# Reshaping a nanobody against shikimate dehydrogenase

The surface this nanobody covers on shikimate dehydrogenase from Flavobacteriales is made of a short helix, the strands beside it and their connecting loops. It offers leucines for nonpolar packing, bordered by histidines, glutamines and charged side chains that can form hydrogen bonds and salt bridges. Every structure here is computed, and every statement about binding is inferred from those models, with nothing measured.

Target sequence: MDTTQTIIGFLNAIKPFLIKTMEQALILGTGGASKAVVFALKKIGIKCLCVSRLPNEQQLNYNQLNELVLKHHLLIVNTTPLGTSPNINECPNIPYQYITEKHLLVDLVYNPEETLFLKKGRKNLAKILNGKSMLIHQAEEAWKIWNS

Starting nanobody: QVQLQESGGGLVQAGGSLRLSCAASGNISNFFVMGWYRQAPGKERELVASISYAGSTDYADSVKGRFTISRDNAKNTVYLQMNSLKPEDTAVYYCAALVIRGLSGSGTRASGNQYWGQGTQVTVSS

Co-folded model of the target and the binder:
Amino acid sequence: MDTTQTIIGFLNAIKPFLIKTMEQALILGTGGASKAVVFALKKIGIKCLCVSRLPNEQQLNYNQLNELVLKHHLLIVNTTPLGTSPNINECPNIPYQYITEKHLLVDLVYNPEETLFLKKGRKNLAKILNGKSMLIHQAEEAWKIWNS
Amino acid sequence: QVQLQESGGGLVQAGGSLRLSCAASGNISNFFVMGWYRQAPGKERELVASISYAGSTDYADSVKGRFTISRDNAKNTVYLQMNSLKPEDTAVYYCAALVIRGLSGSGTRASGNQYWGQGTQVTVSS
């Protein structure tokens, strides 16, 4: 997968939903997709904090997430495979009770279109976005390159 | 090591003011959020005020309009200006911070990126 196309697809998918107060983001997971998301968000001035089950010195564990953290990280991006079909009853272990209508939750999973992570966000009136929009924007960018 | 040091607590009459400060020291490479919790006897600790590195603030409803949080990023310090104090504001106030330590060079698992101060007593007399 082309990392450049992934970054462009991600940025284009989230831009319509970004607001000025989304200055800091939680990135759930630490793999390759997480690194692409962090790189993309840094380019537009959003400070990222990564969350892992086995964090290094620069990361948080899931059990360190609390009201303070959630109130100041209004963009939350799931880069883990949790909730991907057929394991649709899985989601990242975050304190969903602190999510509000000010939050944007982005799941890179696209099947199902609304994961448990996103359902819990919507229940708390957050804006939600799945990975389908990102995939569409990646395909559009690839099409432009191929026809140029 | 990162350490948080609170100061500014004390005894004050109702209607008075206090200014708390919390200075973060040690090997800090990145700074995300600082805030103040308080805990009155027999009650659970509650988040009172918090501020992000970029300056976004949040307040508990019980203190809105009376308390103001601010920060000096160059000093890694936050301040809580507490005005129009009430007896129900009596509590131990704890500074909390979310920071990323500077590189240790070890590559070992970090013990955490969240830190707490020892607490400072605020007592508001009627």

Residues are numbered sequentially along each chain, without an antibody numbering scheme. In the starting model, the binder's V33, L47 and S50 rest against the target helix around L68 and H72. CDR1 reaches target K47, CDR2 meets target E23 and Q24, and CDR3 lies by target Q58 and L60. Each trial makes its changes to the binder that is the running best and is compared with it.

## Trial 1: T108->S and A110->D

With T108->S and A110->D in CDR3, predicted binding is improved. Position 108 only grazes target E57, with or without threonine's methyl group. A110 brushes target P55 and N56, whereas D110 has no consistent partner, and binder R101 loses its backbone hydrogen bond to target Q58. These contacts do not explain the gain. Both changes are carried forward.

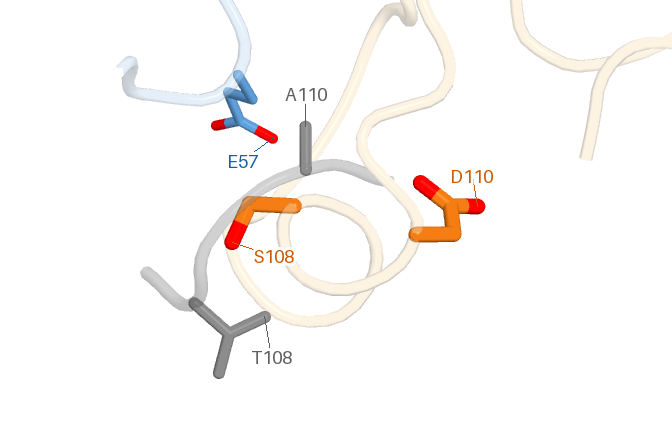
T108->S and A110->D near target E57, with the old binder laid onto the new pose; old side chains are gray, new ones orange and target residues blue. Dashes in these pictures mark polar contacts in a single prediction; the text goes by what most predictions agree on, which may be fewer bonds.

## Trial 2: V33->I, A54->S and N113->T

The combination of V33->I, A54->S and N113->T scores above the running best. In CDR1, the larger I33 packs against target L68 and H72, as valine did. In CDR2, A54 simply rests on target E23, while S54 hydrogen-bonds to both E23 and Q24. In CDR3, position 113 loses a faint contact with target Q64.

The pose shifts, and binder F32 leaves target K47 and L49. A hydroxyl plausibly suits the polar edge by target E23, but the trial cannot apportion credit. All three changes are kept.

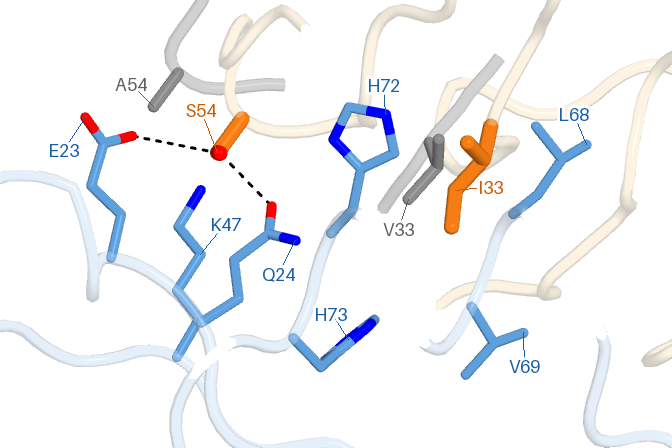
V33->I and A54->S, with target residues including E23, Q24, L68 and H72.

## Trial 3: F32->Y

F32->Y, alone in CDR1, raises predicted affinity. The phenylalanine has no stable contact by this stage. Tyrosine packs against target H73 and hydrogen-bonds to it and to Q24, as the binder's S52 and Y53 give up contacts there. Binder Y37 also gains a hydrogen bond to target E67. The added hydroxyl probably gives the ring a way to engage polar neighbors, and Y32 joins the running best.

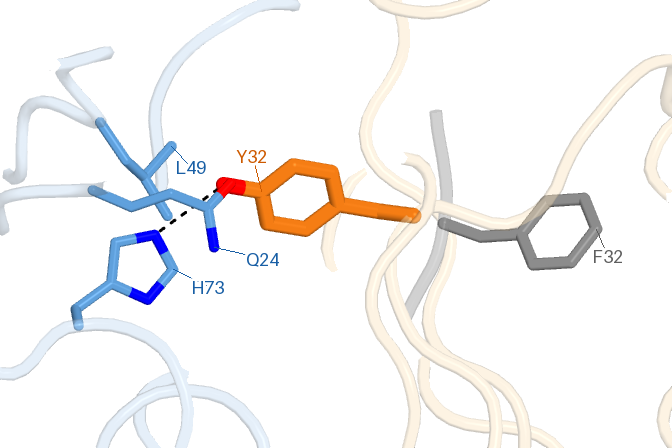
F32->Y with target Q24, L49 and H73.

## Trial 4: D58->T and G112->F

D58->T and G112->F are predicted to impair binding severely. Beforehand, D58 in CDR2 packs on target K71 and forms a salt bridge with target K102, while G112 in CDR3 sits lightly against target L60 and Q64. The variant cannot be placed reliably on the target. A bulky ring may crowd the space around the glycine, though the threonine could also be responsible. Neither is kept.

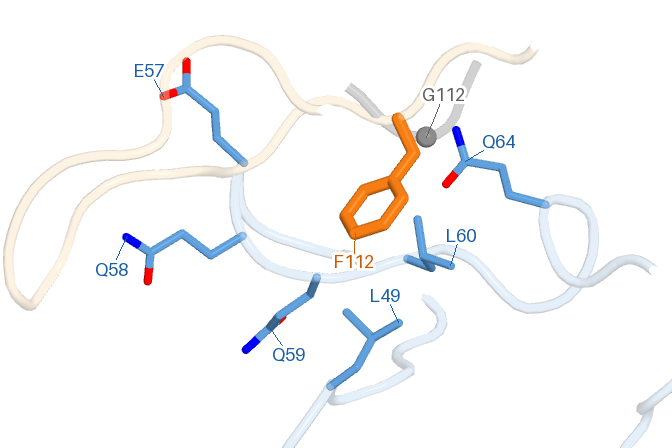
G112->F, with the variant laid onto the earlier pose near target L60 and Q64.

## Trial 5: I33->K and I51->M

After I33->K and I51->M, predicted affinity falls steeply. I33 had packed against target L68 and H72, while I51 in CDR2 hardly reached H72. No dependable binding pose emerges for the variant. Putting a charge against a leucine is the likelier problem, although methionine is not tested separately. Both isoleucines stay.

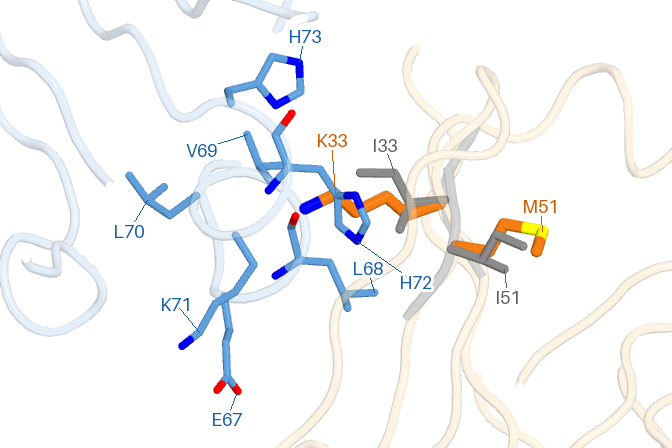
I33->K and I51->M, with the variant laid onto the earlier pose beside target L68 and H72.

## Trial 6: Y32->H, S50->E and G102->H

The variant with Y32->H, S50->E and G102->H scores far below the running best, and its placement is uncertain. It replaces the tyrosine that engages target Q24 and H73, the CDR2 serine that packs and hydrogen-bonds with target H72, and a CDR3 glycine that skims target Q58. Glutamate may be too large for the serine's space, but any of the changes could contribute. All are dropped.

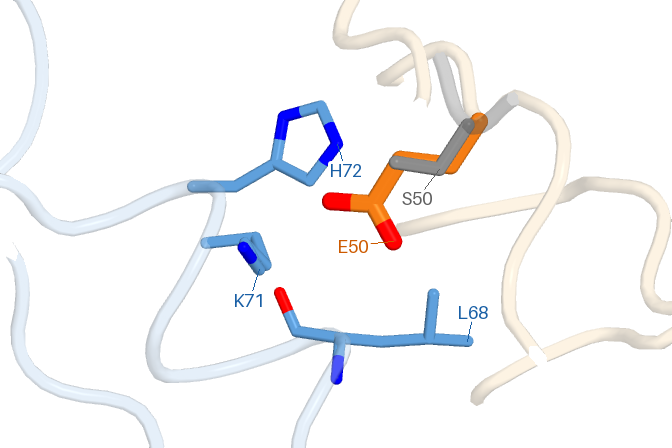
S50->E, with the variant laid onto the earlier pose near target L68, K71 and H72.

## Trial 7: G107->F

For G107->F in CDR3, the predicted effect is negative. Neither residue contacts the target consistently, so the interface offers no direct explanation. Glycine permits backbone angles that phenylalanine disfavors, and the loop may depend on that freedom. G107 stays.

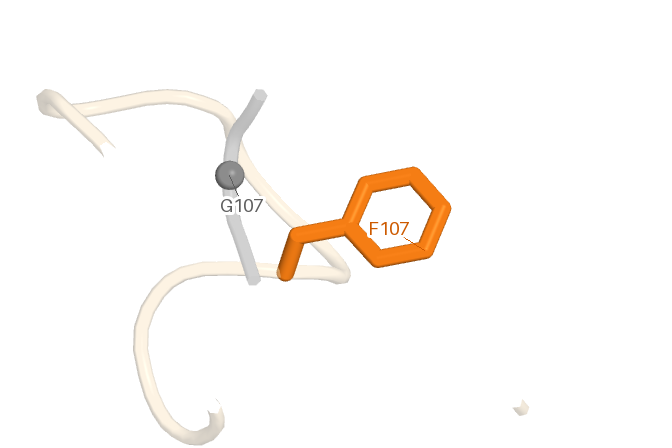
G107->F, with no target residue close enough to be drawn.

## Trial 8: S50->R and S56->K

S50->R and S56->K in CDR2 greatly reduce predicted binding. The serines sit by target H72, S50 closely and S56 loosely. Their replacements appear in a different pose altogether, both packing on target W143, with R50 hydrogen-bonding to the backbone of W143 and W146. Long, positive side chains may not fit the original site, and neither is kept.

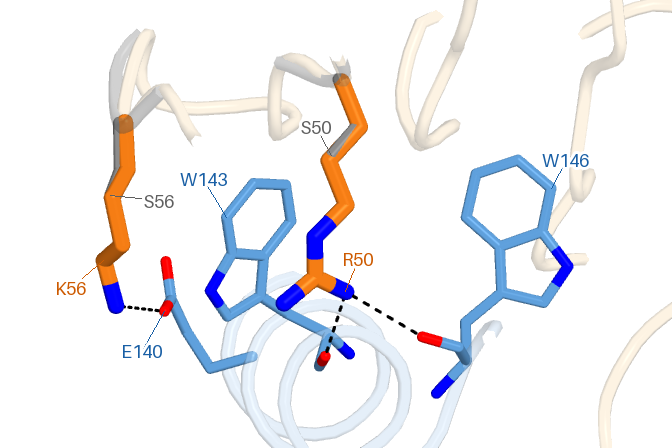
S50->R and S56->K near target E140, W143 and W146, with the old binder laid onto the new pose.

## Trial 9: F31->D and D58->N

Together, F31->D and D58->N are predicted to improve binding. Position 31 in CDR1 has no regular partner before or after, so aspartate may simply suit a solvent-facing spot. N58 keeps the packing on target K71 without the salt bridge to K102, which suggests that bridge is dispensable.

Elsewhere, binder S54 hydrogen-bonds to target E23, L98 packs on target L68, and R101 bonds to the backbone of target C48. Binder Y32 loses its contacts with target Q24 and H73. Both changes enter the running best.

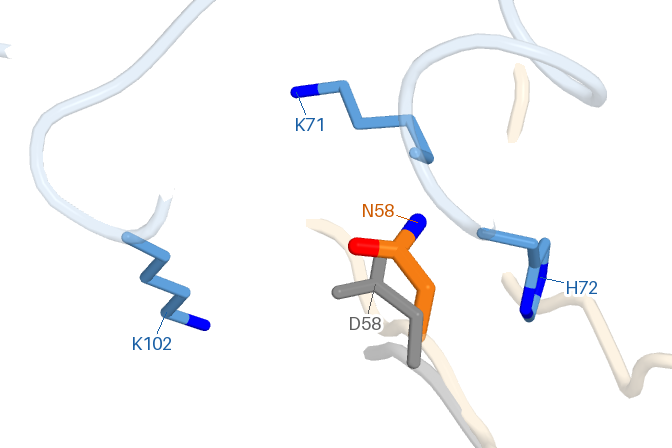
D58->N with target K71, H72 and K102.

## Trial 10: G107->F

When G107->F is made on this updated binder, predicted affinity falls sharply. The glycine now grazes target E57 and Q58, and phenylalanine packs on Q58. However, the pose shifts, and binder G105, S108 and S111 lose their hydrogen bonds along target residues 57 to 59. The ring seems to disturb the surrounding loop, even as binder D31 gains a salt bridge to target K47. The change is discarded.

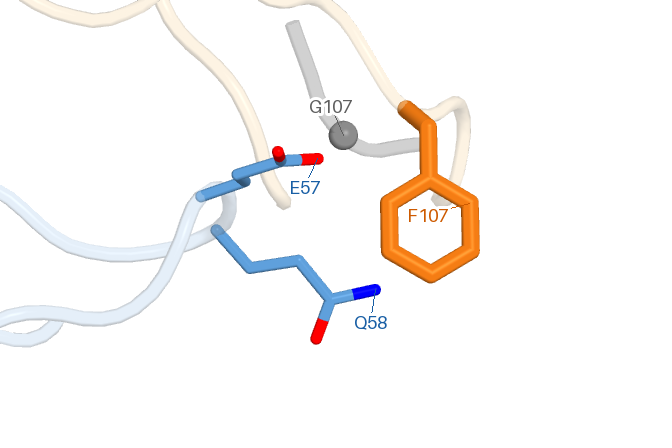
G107->F beside target E57 and Q58.

## Trial 11: S106->P and Q114->I

With S106->P and Q114->I in CDR3, predicted binding is reduced. In a shifted pose, position 106 moves from the fringe of target Q58 to pack on F39. I114 packs on target L60 and Q64 but cannot reproduce glutamine's side-chain hydrogen bond to N66. That loss, or proline's constraint on the loop, may outweigh the new packing. The running best stands.

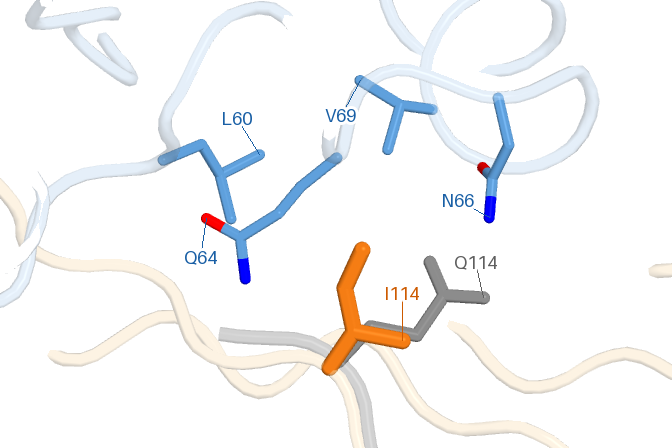
Q114->I near target L60, Q64 and N66, with the old binder laid onto the new pose.

## Trial 12: Y53->T, S108->P and G112->N

Y53->T, S108->P and G112->N score below the running best. In CDR2, Y53 packs on target Q24 and hydrogen-bonds to H73, whereas the shorter T53 only brushes K47 as the pose shifts. S108 has a backbone hydrogen bond with target E57, while P108, which lacks a backbone NH, makes no lasting contact. N112 likewise loses glycine's slight contact with target L60 and Q64. Several causes are plausible, and none of the changes is retained.

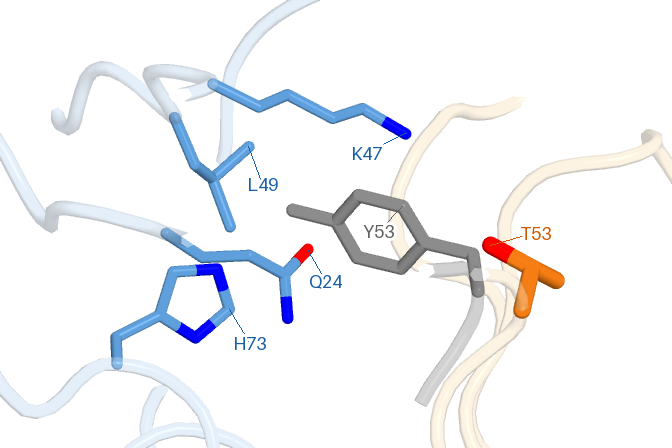
Y53->T with target Q24, K47, L49 and H73.

## Trial 13: R109->Q and S111->K

R109->Q and S111->K in CDR3 leave predicted binding essentially unchanged. R109 scarcely meets target E57, whereas Q109 packs on C50 and Q58 and bonds to the Q58 backbone. K111 also packs on target Q58, but serine's hydrogen bonds to Q59 and Q64 are gone. Gains and losses may cancel in the shifted pose, and the running best is unaltered.

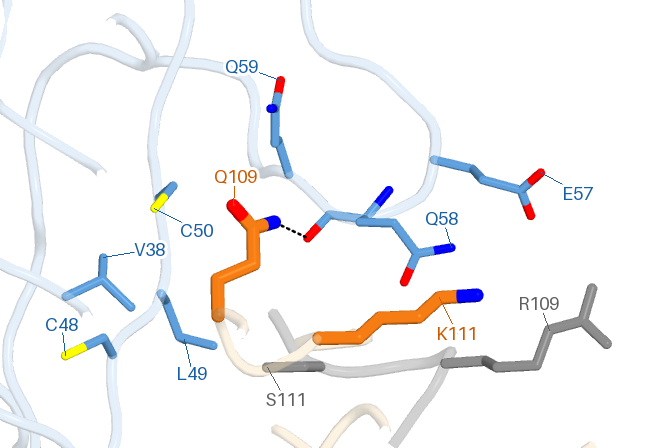
R109->Q and S111->K near target C50, Q58 and Q59, with the old binder laid onto the new pose.

## Trial 14: S56->T and G107->F

The predicted effect of S56->T with G107->F is negative. Position 56 trades hydrogen bonds to target H72 for a bond to E23 and packing on T21. F107 packs on target E57 and Q58, but the pose shifts and the same CDR3 hydrogen bonds disappear as in trial 10. Phenylalanine is the likelier cause, given its results alone. Both changes are set aside.

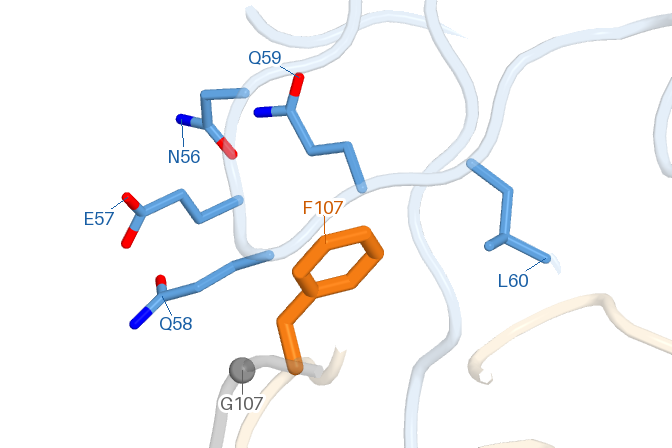
G107->F near target E57, Q58 and Q59.

## Trial 15: R109->A

R109->A, alone in CDR3, improves predicted binding. Arginine only skims target E57, while alanine packs on target V38 in a shifted pose. Binder D31 forms a salt bridge with target K47, and an unfavorable approach between binder K64 and target K102 disappears. Both effects also occur in variants that are not kept, so neither explains the gain alone. A small, uncharged side chain may let the loop settle against the helix bearing target V38. A109 is kept.

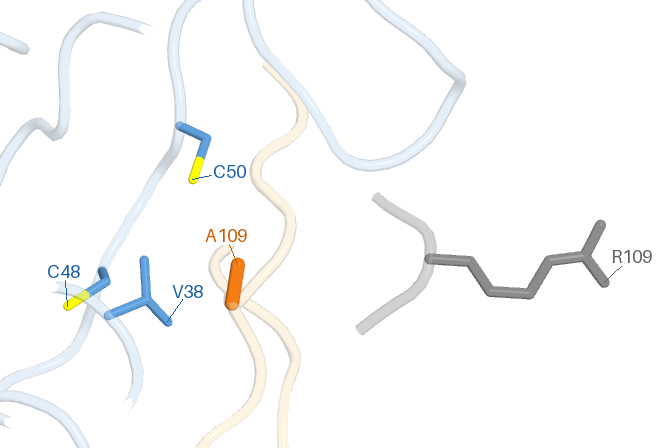
R109->A near target V38, C48 and C50, with the old binder laid onto the new pose.

## The resulting design

The best design overall comes from trial 15. It scores far above the start in predicted binding, and its interface is modelled with confidence.

Final nanobody: QVQLQESGGGLVQAGGSLRLSCAASGNISNDYIMGWYRQAPGKERELVASISYSGSTNYADSVKGRFTISRDNAKNTVYLQMNSLKPEDTAVYYCAALVIRGLSGSGSADSGTQYWGQGTQVTVSS

It carries F31->D, F32->Y, V33->I, A54->S, D58->N, T108->S, R109->A, A110->D and N113->T. D110, initially without a partner, now forms a salt bridge with target K42 and hydrogen-bonds to the backbone of target C48.

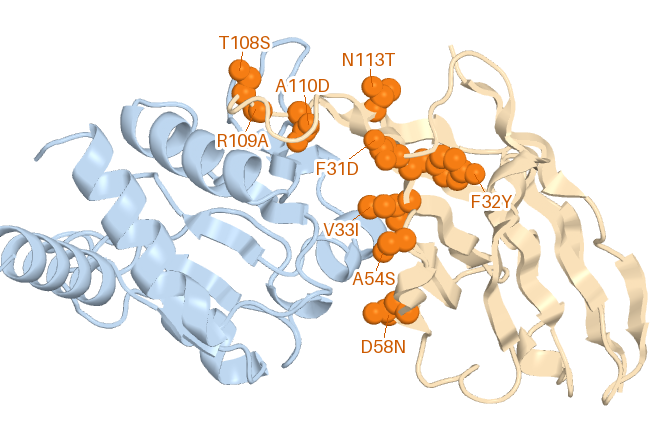
The final complex, with the target pale blue, the binder pale orange and side chains that differ from the start shown as orange spheres.

## What this target wants from a binder

The predictions favor nonpolar and aromatic side chains against target L68, supplied by binder I33, L47 and Y37, with the small S50 bonding to target H72. Binder I100 covers target L49, and A109 fits against target V38.

Around this packing, the models favor acidic D31 and D110 opposite target K47 and K42. Polar S54, S111 and Q114 pair with target E23, Q58 and N66, while N58 rests on target K71. Tyrosine is preferred to phenylalanine at binder position 32, although its contacts do not persist. CDR3 also needs its backbone available to bond with target K42, K43 and C48.

The clearest change to avoid is phenylalanine in place of binder G107. Charged residues at binder positions 33 and 50, prolines at 106 and 108, and replacements for G112 also appear unfavorable, though each is tested only alongside other changes.